# Nanobody design against a Flavobacteriaceae ribonuclease P protein

The starting design is a 123-residue nanobody whose three CDR loops all rest on the target, the ribonuclease P protein component of a Flavobacteriaceae bacterium. All structures and outcomes here are model predictions, untested by experiment.

Target sequence: MIALHKLKKKSSFDNLFKLGKRFNNDHFSVITLKNNDGNSFYYAVIVSKKNIPLAVNRNKIKRRMRQAVIELYSKFDVSHSSNLFIYNSKETLEFKEIQKKISLLFKKL

Starting nanobody: QVKLEESGGGSVQAGGSLRLSCAASGHTSGVYVMGWFRQVPGKEREGVARILTGVDMAWYADSVRDRFTISQDNAKNTVYLQMNSLKLEDTAIYYCTLDRNLNLYEASPAAVWGQGTQVTVSS

Here is the predicted structure of the unmutated complex.
Amino acid sequence: MIALHKLKKKSSFDNLFKLGKRFNNDHFSVITLKNNDGNSFYYAVIVSKKNIPLAVNRNKIKRRMRQAVIELYSKFDVSHSSNLFIYNSKETLEFKEIQKKISLLFKKL
Amino acid sequence: QVKLEESGGGSVQAGGSLRLSCAASGHTSGVYVMGWFRQVPGKEREGVARILTGVDMAWYADSVRDRFTISQDNAKNTVYLQMNSLKLEDTAIYYCTLDRNLNLYEASPAAVWGQGTQVTVSS
Repeated sequence: MIALHKLKKKSSFDNLFKLGKRFNNDHFSVITLKNNDGNSFYYAVIVSKKNIPLAVNRNKIKRRMRQAVIELYSKFDVSHSSNLFIYNSKETLEFKEIQKKISLLFKKL
Repeated sequence: QVKLEESGGGSVQAGGSLRLSCAASGHTSGVYVMGWFRQVPGKEREGVARILTGVDMAWYADSVRDRFTISQDNAKNTVYLQMNSLKLEDTAIYYCTLDRNLNLYEASPAAVWGQGTQVTVSS
């Protein structure tokens, strides 16, 4: 099973935005780039304060997204890659909905 | 539909500064990329700086890194480009873009483009 790490390096984010493939659904987007970093599945989550103005709600959504990624990456045959998950909804979704929508993005990775 | 209103262009001597503004109106909900491309007549347009709305995540072309700063005012749906230490080669038409295909480097076919604003740097 490929190791899971948080994406941290600025150059890795730059490469993601430059070269990454994009997949979307109703409430989420992912930008993914195979072999961008080392031999792991790297991830980050983003919640726009334009969509979710209150920090407490953004932090709640971020925690739910991270937990969903942690649970789902072991259930799919993922690649060594860098992955940016973007929340694109004004609604504060519950964990089950977040997990469902992120799982649909995992199917495309 | 989205409309882009640009301002802030003009003429300046080398070493000077200008600040461009771009305000989005209309259907501006969701996360998108805003920023600038520039074009010297007879050449292909190139990306300058772009930012993901509502997030402090920006990209800069190498030629402008450390001289230009992109920022945003989400309440006004407006992005700003602070251009410092301007050089003769920064002379171009600067086009604001808004793009829901979250690519900081390229504009998608569905990108919305502003009318363009002339920036002229003289010696």

Numbering runs sequentially along each chain, without an antibody scheme. In CDR1, binder Thr28 and Tyr32 hydrogen-bond to Lys50 in a target loop. CDR2 meets the same loop, with the Gly54 backbone bonded to that of target Lys49. Binder Leu52, Met57, Leu104 and Tyr105 gather around Phe17 on a target helix, while Leu102 and Asn103 reach Arg22 on a target strand.

Each step changes the baseline, the best design so far.

## 1. M57Y

The M57Y variant probably binds about as strongly as the starting design. In CDR2, Met57 lies against target Phe13, Phe17 and Ile46. Tyrosine keeps both aromatic neighbors and hydrogen-bonds to the side chain and backbone of target Asp14, but loses Ile46. The polar gain may simply offset the lost packing. The baseline stays.

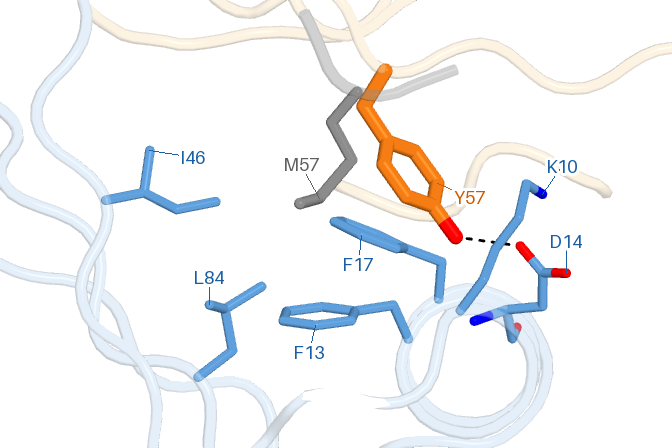
M57Y near target Phe13, Asp14, Phe17 and Ile46, with the old side chain gray, the new one orange and target residues blue. In every panel, a dashed line is a polar contact in that particular model; the discussion ignores those that don't recur across predictions.

## 2. G30Q+Y32W+N101F

Compared with the baseline, the binder carrying G30Q+Y32W+N101F shows a predicted loss of affinity. Originally, Tyr32 packs and hydrogen-bonds with target Lys50, Gly30 grazes that same loop, and Asn101 in CDR3 only brushes target Arg22. All three replacements are bulkier, so crowding is plausible, but the variant cannot be placed reliably and no single change can be blamed.

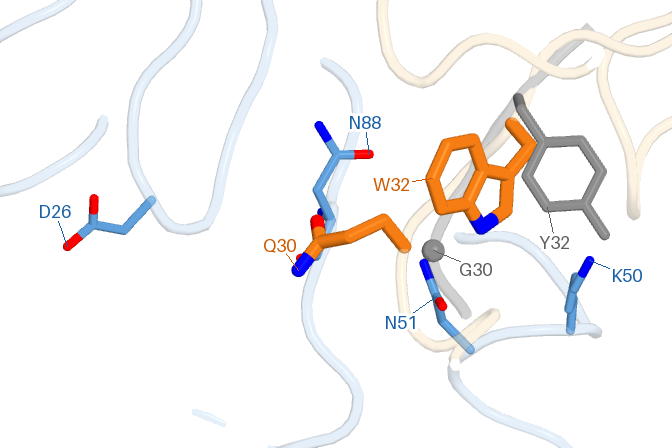
G30Q and Y32W near target Lys50, Asn51 and Asn88.

## 3. Y32D+M57Y+Y105Q

Per the model, Y32D+M57Y+Y105Q probably enhances recognition of the target. Tyr57 repeats its contacts from step 1. Asp32 gives up the tyrosine's hold on target Lys50 and only skims it, although a negative charge should suit this lysine-rich loop. Gln105 retains just a light touch on target Lys18, where Tyr105 also engaged Asp14 and Phe17.

Nearby hydrogen bonds rearrange. The binder's Ser29 and Gly30 backbones now bond to target Lys50 and Ser48, respectively, while the Val31 and Thr53 backbones let go of the target. Since M57Y alone is neutral, the gain seems to need at least one of the other changes. All three enter the baseline.

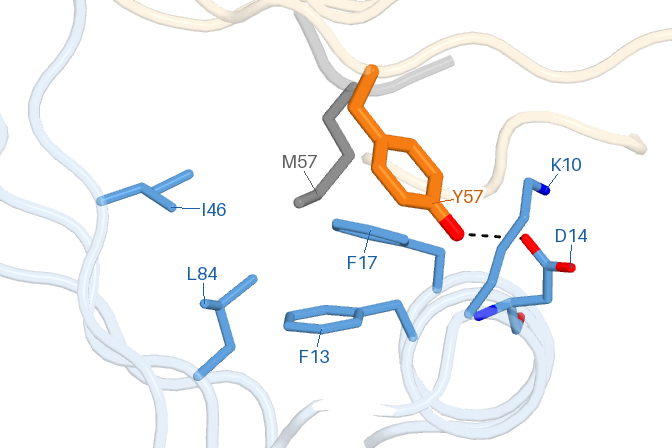
M57Y beside target Phe13, Asp14 and Phe17.

## 4. S29R+V55A+L102F

With S29R+V55A+L102F, the binder is expected to bind much less strongly. Arg29 loses the backbone bond to target Lys50 and puts a positive charge near an already basic loop. Ala55 packs against target Ile46, whereas valine met Ser48. Phe102 leaves target Phe17 for the target's Arg22, Ser29, Ile31 and Ile86. Binder Gly30 also loses its bond to target Ser48. Weaker CDR1 anchoring may contribute, but the changes cannot be separated.

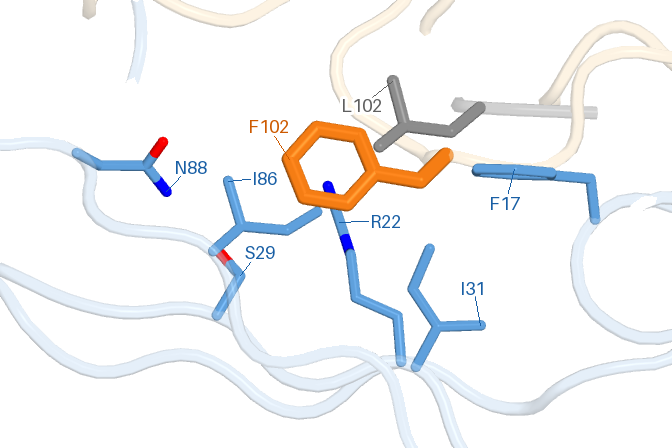
L102F among target Phe17, Arg22, Ile31 and Ile86.

## 5. L102Y

L102Y is evaluated for its effect on binding, and the prediction is unfavorable. Leu102 in CDR3 rests on target Phe17. Tyrosine keeps that contact and extends to target Arg22, Ile31 and Ile86, while binder Thr28 loses its hydrogen bond to target Lys50. The broader contact does not pay off, perhaps because a rigid ring fits less well than leucine.

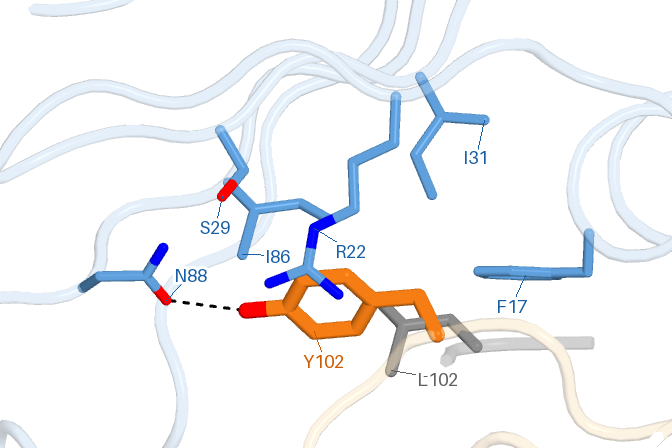
L102Y beside target Phe17, Arg22, Ile31 and Ile86.

## 6. G54A+L104I+Q105H

The G54A+L104I+Q105H variant probably binds far less strongly. In the baseline, Gly54 pairs with the target Lys49 backbone, Leu104 leans on target Phe17, and Gln105 grazes target Lys18. The variant has no dependable pose. Alanine could disturb a backbone shape that glycine permits, and isoleucine's earlier branch could alter the packing, but neither idea is tested alone.

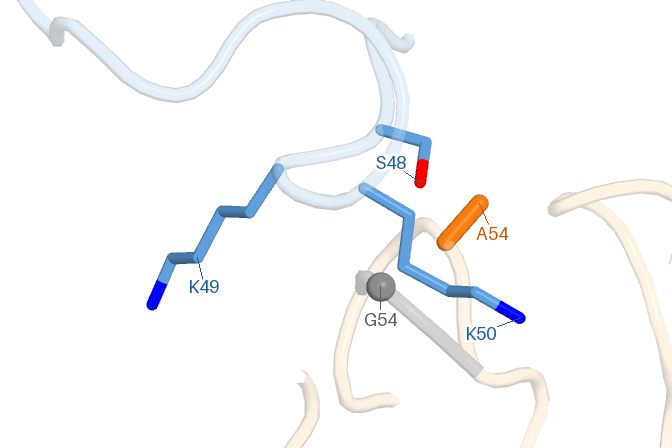
G54A near target Ser48, Lys49 and Lys50, with the variant laid onto the earlier design's pose.

## 7. L102H

Relative to the baseline, the L102H binder shows a computed loss of affinity. Histidine still meets target Phe17, adds packing with target Ile31, and hydrogen-bonds to the target Gly20 backbone. That bond may not repay the cost of taking a polar ring out of water and placing it against hydrophobic side chains.

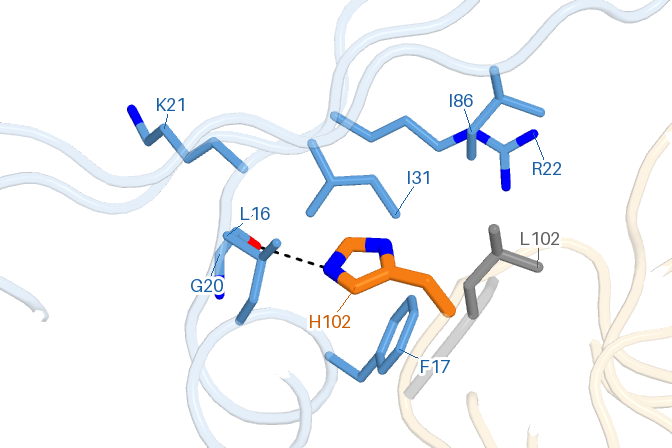
L102H near target Phe17, Gly20 and Ile31.

## 8. G30T

According to the model, G30T probably impairs recognition severely. The Gly30 backbone in CDR1 bonds to target Ser48; with threonine, it bonds to target Lys50 instead. Threonine branches close to the backbone and restricts its angles, so the loop may need glycine's freedom to sit properly.

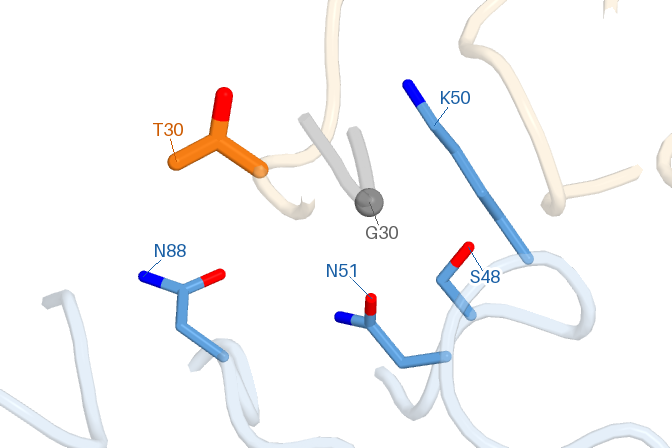
G30T beside target Ser48, Lys50 and Asn51.

## 9. G30L+R100I+L102I

If the binder receives G30L+R100I+L102I, it is predicted to bind less strongly. Leu30 makes the same switch from target Ser48 to Lys50 and also packs against target Asn88. Ile100 bonds through its backbone to target Arg22, which Arg100 hardly reached. Ile102 keeps target Phe17 and adds the target's Arg22 and Ile31.

In CDR1, binder Thr28 and Ser29 release target Lys50, while new bonds form to target Asn51 and Asn88. The result fits a preference for Gly30 without isolating it.

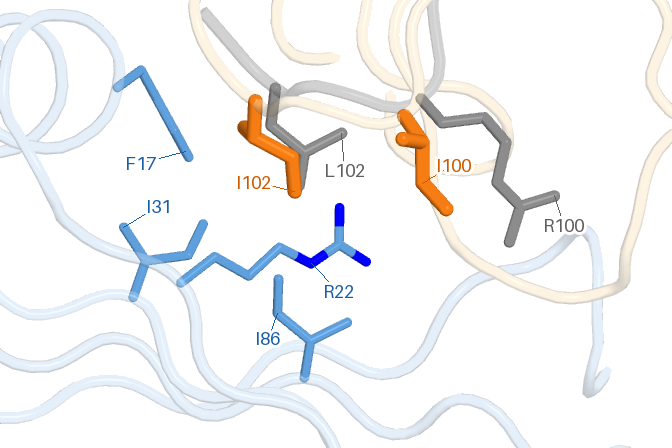
L102I and R100I near target Phe17, Arg22 and Ile31.

## 10. Y57L

The predicted effect of Y57L on binding is strongly unfavorable. Leucine keeps only the contact with target Phe17, losing tyrosine's packing on target Phe13 and its hydrogen bonds to Asp14. Binder Thr28 also releases target Lys50. Methionine matches tyrosine in step 1 without those Asp14 bonds, so reaching Phe13 may be what matters, though the surrounding design differs.

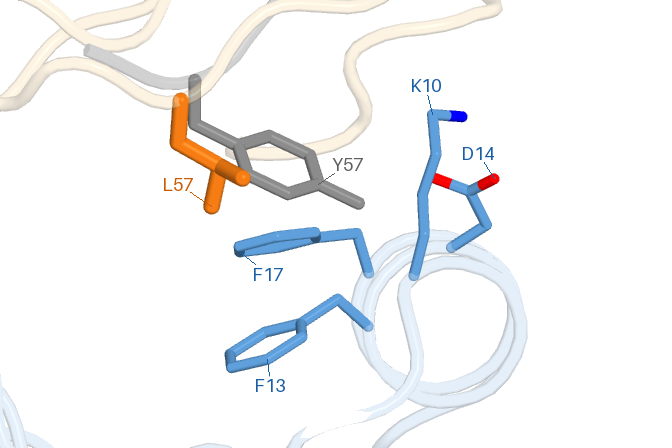
Y57L beside target Phe13, Asp14 and Phe17.

## 11. L52Y

The L52Y variant probably binds much less strongly. Leu52 in CDR2 is part of the hydrophobic cluster around target Phe17. With tyrosine there, the model finds no convincing arrangement of the complex. A larger ring with a polar tip may not fit within that cluster.

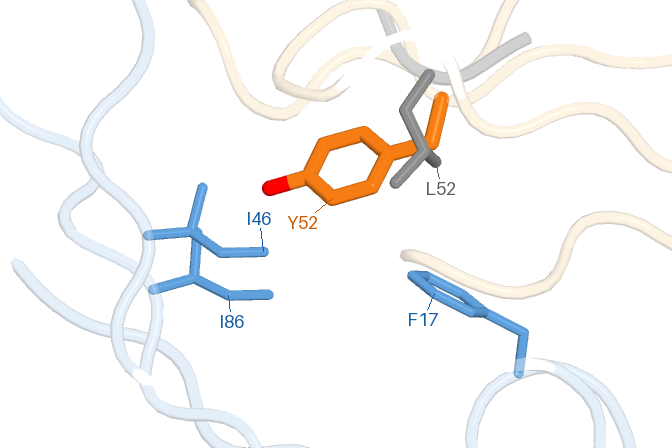
L52Y near target Phe17, Ile46 and Ile86.

## 12. V31L

Against the baseline, the V31L binder shows a predicted gain in affinity. Val31 in CDR1 barely reaches target Ser48 and Ile86, whereas the longer leucine packs against Ile86. Target Lys50 gains a hydrogen bond from binder Thr53 and loses the one from Thr28. The extra reach plausibly fills a gap over the target's hydrophobic strand surface. V31L joins the baseline.

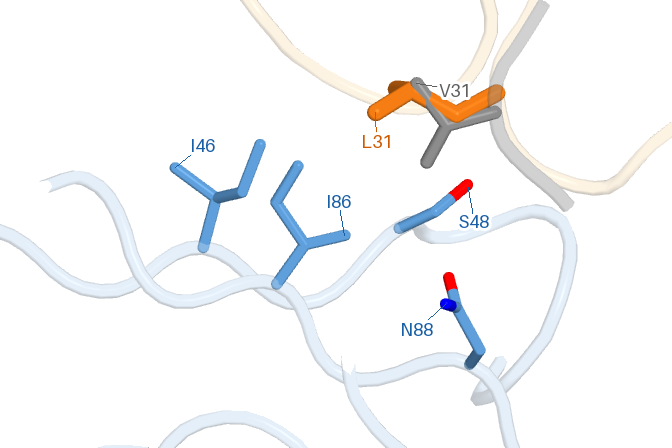
V31L near target Ile46, Ser48 and Ile86.

## 13. A58S

Per the model, A58S probably leaves recognition intact. Position 58 in CDR2 bonds to target Lys10 through its backbone, which serine does just as alanine does. Binder Tyr57 loses a hydrogen bond to that lysine, at little apparent cost. The baseline keeps alanine.

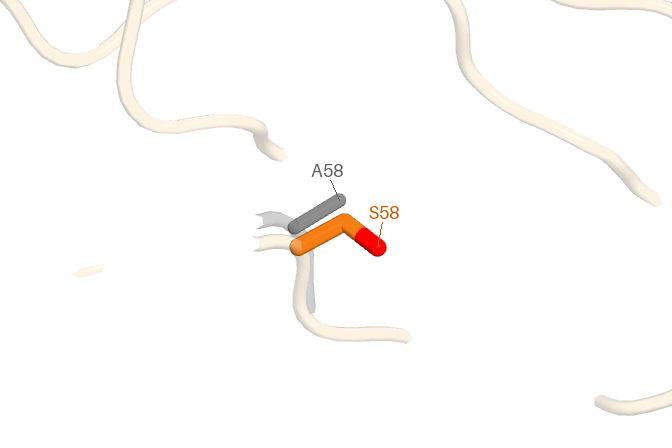
A58S, with no target residue close enough to be drawn.

## 14. A110G

With A110G, the binder is expected to bind about as strongly. Neither alanine nor glycine makes lasting contact with the target from this part of CDR3, so removing the methyl group appears to matter little. The baseline is unchanged.

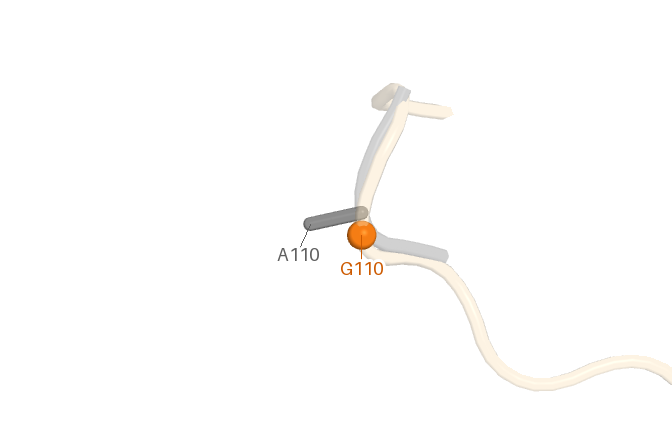
A110G, with no target residue near enough to be shown.

## 15. S29N+G30Y+G54S

For S29N+G30Y+G54S, the modelled effect on binding is strongly unfavorable. In the baseline, these positions bond through their backbones to target Lys50, Ser48 and Lys49, respectively. The variant's placement is too uncertain to read contacts from. Replacing both glycines may distort the loops that hold this stretch, though the individual effects are unknown.

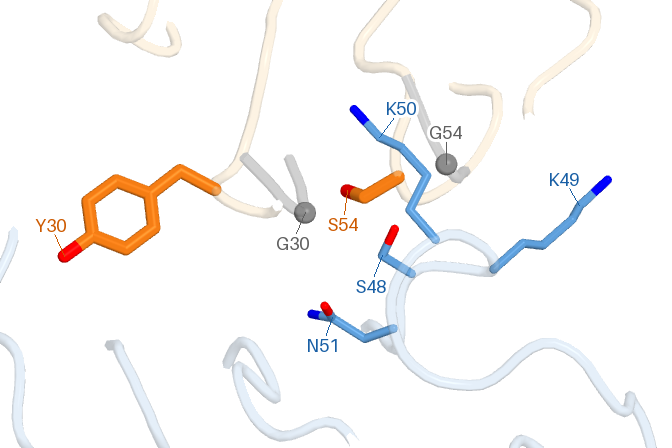
G54S and G30Y near target Ser48, Lys49 and Lys50, with the variant laid onto the earlier design's pose.

## 16. L102Q

The L102Q variant probably binds far less strongly. Like histidine, glutamine keeps target Phe17, adds target Ile31 and bonds to the target Gly20 backbone. Some contacts appear elsewhere, but binder Gly30 releases target Ser48, and target Lys50 loses both the Thr53 hydrogen bond and a salt bridge that Asp32 makes in the current baseline. Leucine's shape and nonpolar character may help seat the whole binder.

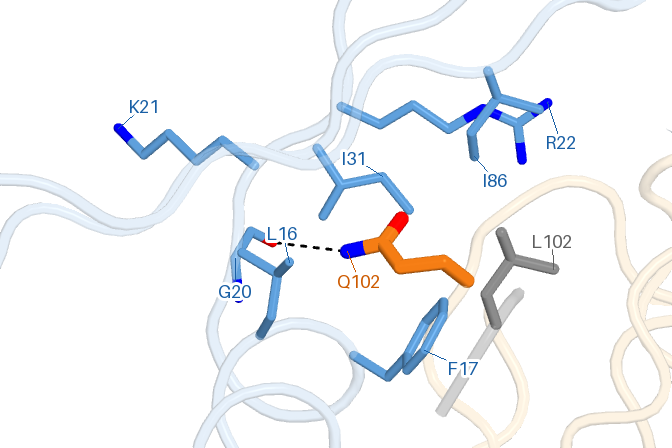
L102Q near target Phe17, Gly20 and Ile31.

## 17. G54F+V55P+L102A

Compared with the baseline, the binder carrying G54F+V55P+L102A shows a large predicted loss of affinity. Phe54 trades the backbone pairing with target Lys49 for packing on target Ile46, Val47, Ser48 and Ile86. Pro55 meets target Phe17 and Ile46, where valine made only glancing contacts. Ala102 loses its packing on target Phe17.

The binder shifts, and CDR1 exchanges its bonds to target Ser48 and Lys50 for contacts with target Asn88 and Arg22. The new packing apparently cannot replace the old anchors.

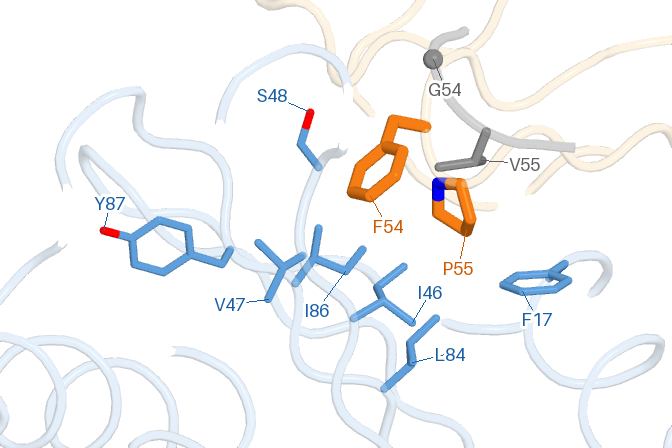
G54F and V55P near target Phe17, Ile46, Ser48 and Ile86, with the old binder laid onto the new pose.

## What the predictions favor

The best design is the baseline from step 12, carrying V31L+Y32D+M57Y+Y105Q. It is predicted to bind far better than the starting design, with moderate confidence in the modelled interface.

Final nanobody: QVKLEESGGGSVQAGGSLRLSCAASGHTSGLDVMGWFRQVPGKEREGVARILTGVDYAWYADSVRDRFTISQDNAKNTVYLQMNSLKLEDTAIYYCTLDRNLNLQEASPAAVWGQGTQVTVSS

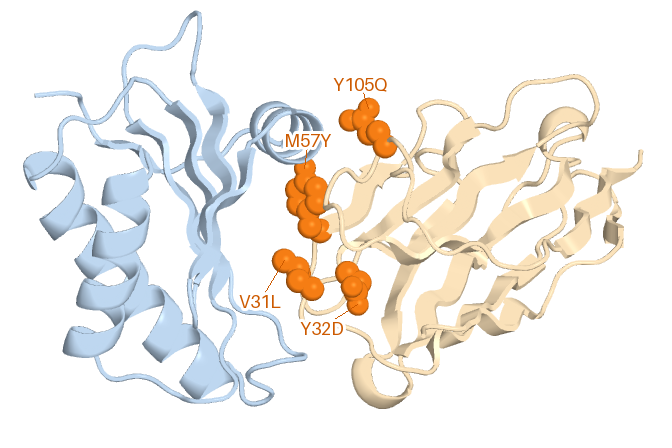
The final complex, with the target pale blue, the binder pale orange and side chains that differ from the start as orange spheres.

Around target Phe17, the predictions favor leucine at binder positions 52 and 102, with Leu104 completing the cluster. Position 57 suits a side chain that also reaches target Phe13; tyrosine does so while hydrogen-bonding to target Lys10 and Asp14. At position 31, leucine is preferred to valine, apparently because it reaches target Ile86.

The target loop from Ser48 to Lys50 is held by backbone bonds from binder Ser29, Gly30 and Gly54, with Asp32 and Thr53 as polar partners for Lys50. Glycine is favored at 30 and probably at 54, although Gly54 and Asp32 are never tested in isolation. Positions 58 and 110 tolerate the small changes tried.

The models argue against tyrosine at 52, leucine at 57, aromatic or polar replacements at 102, and added side chains at the two glycines. Extra contacts are no reason in themselves to keep a change, especially when it loosens the hold on the target's Lys50 loop.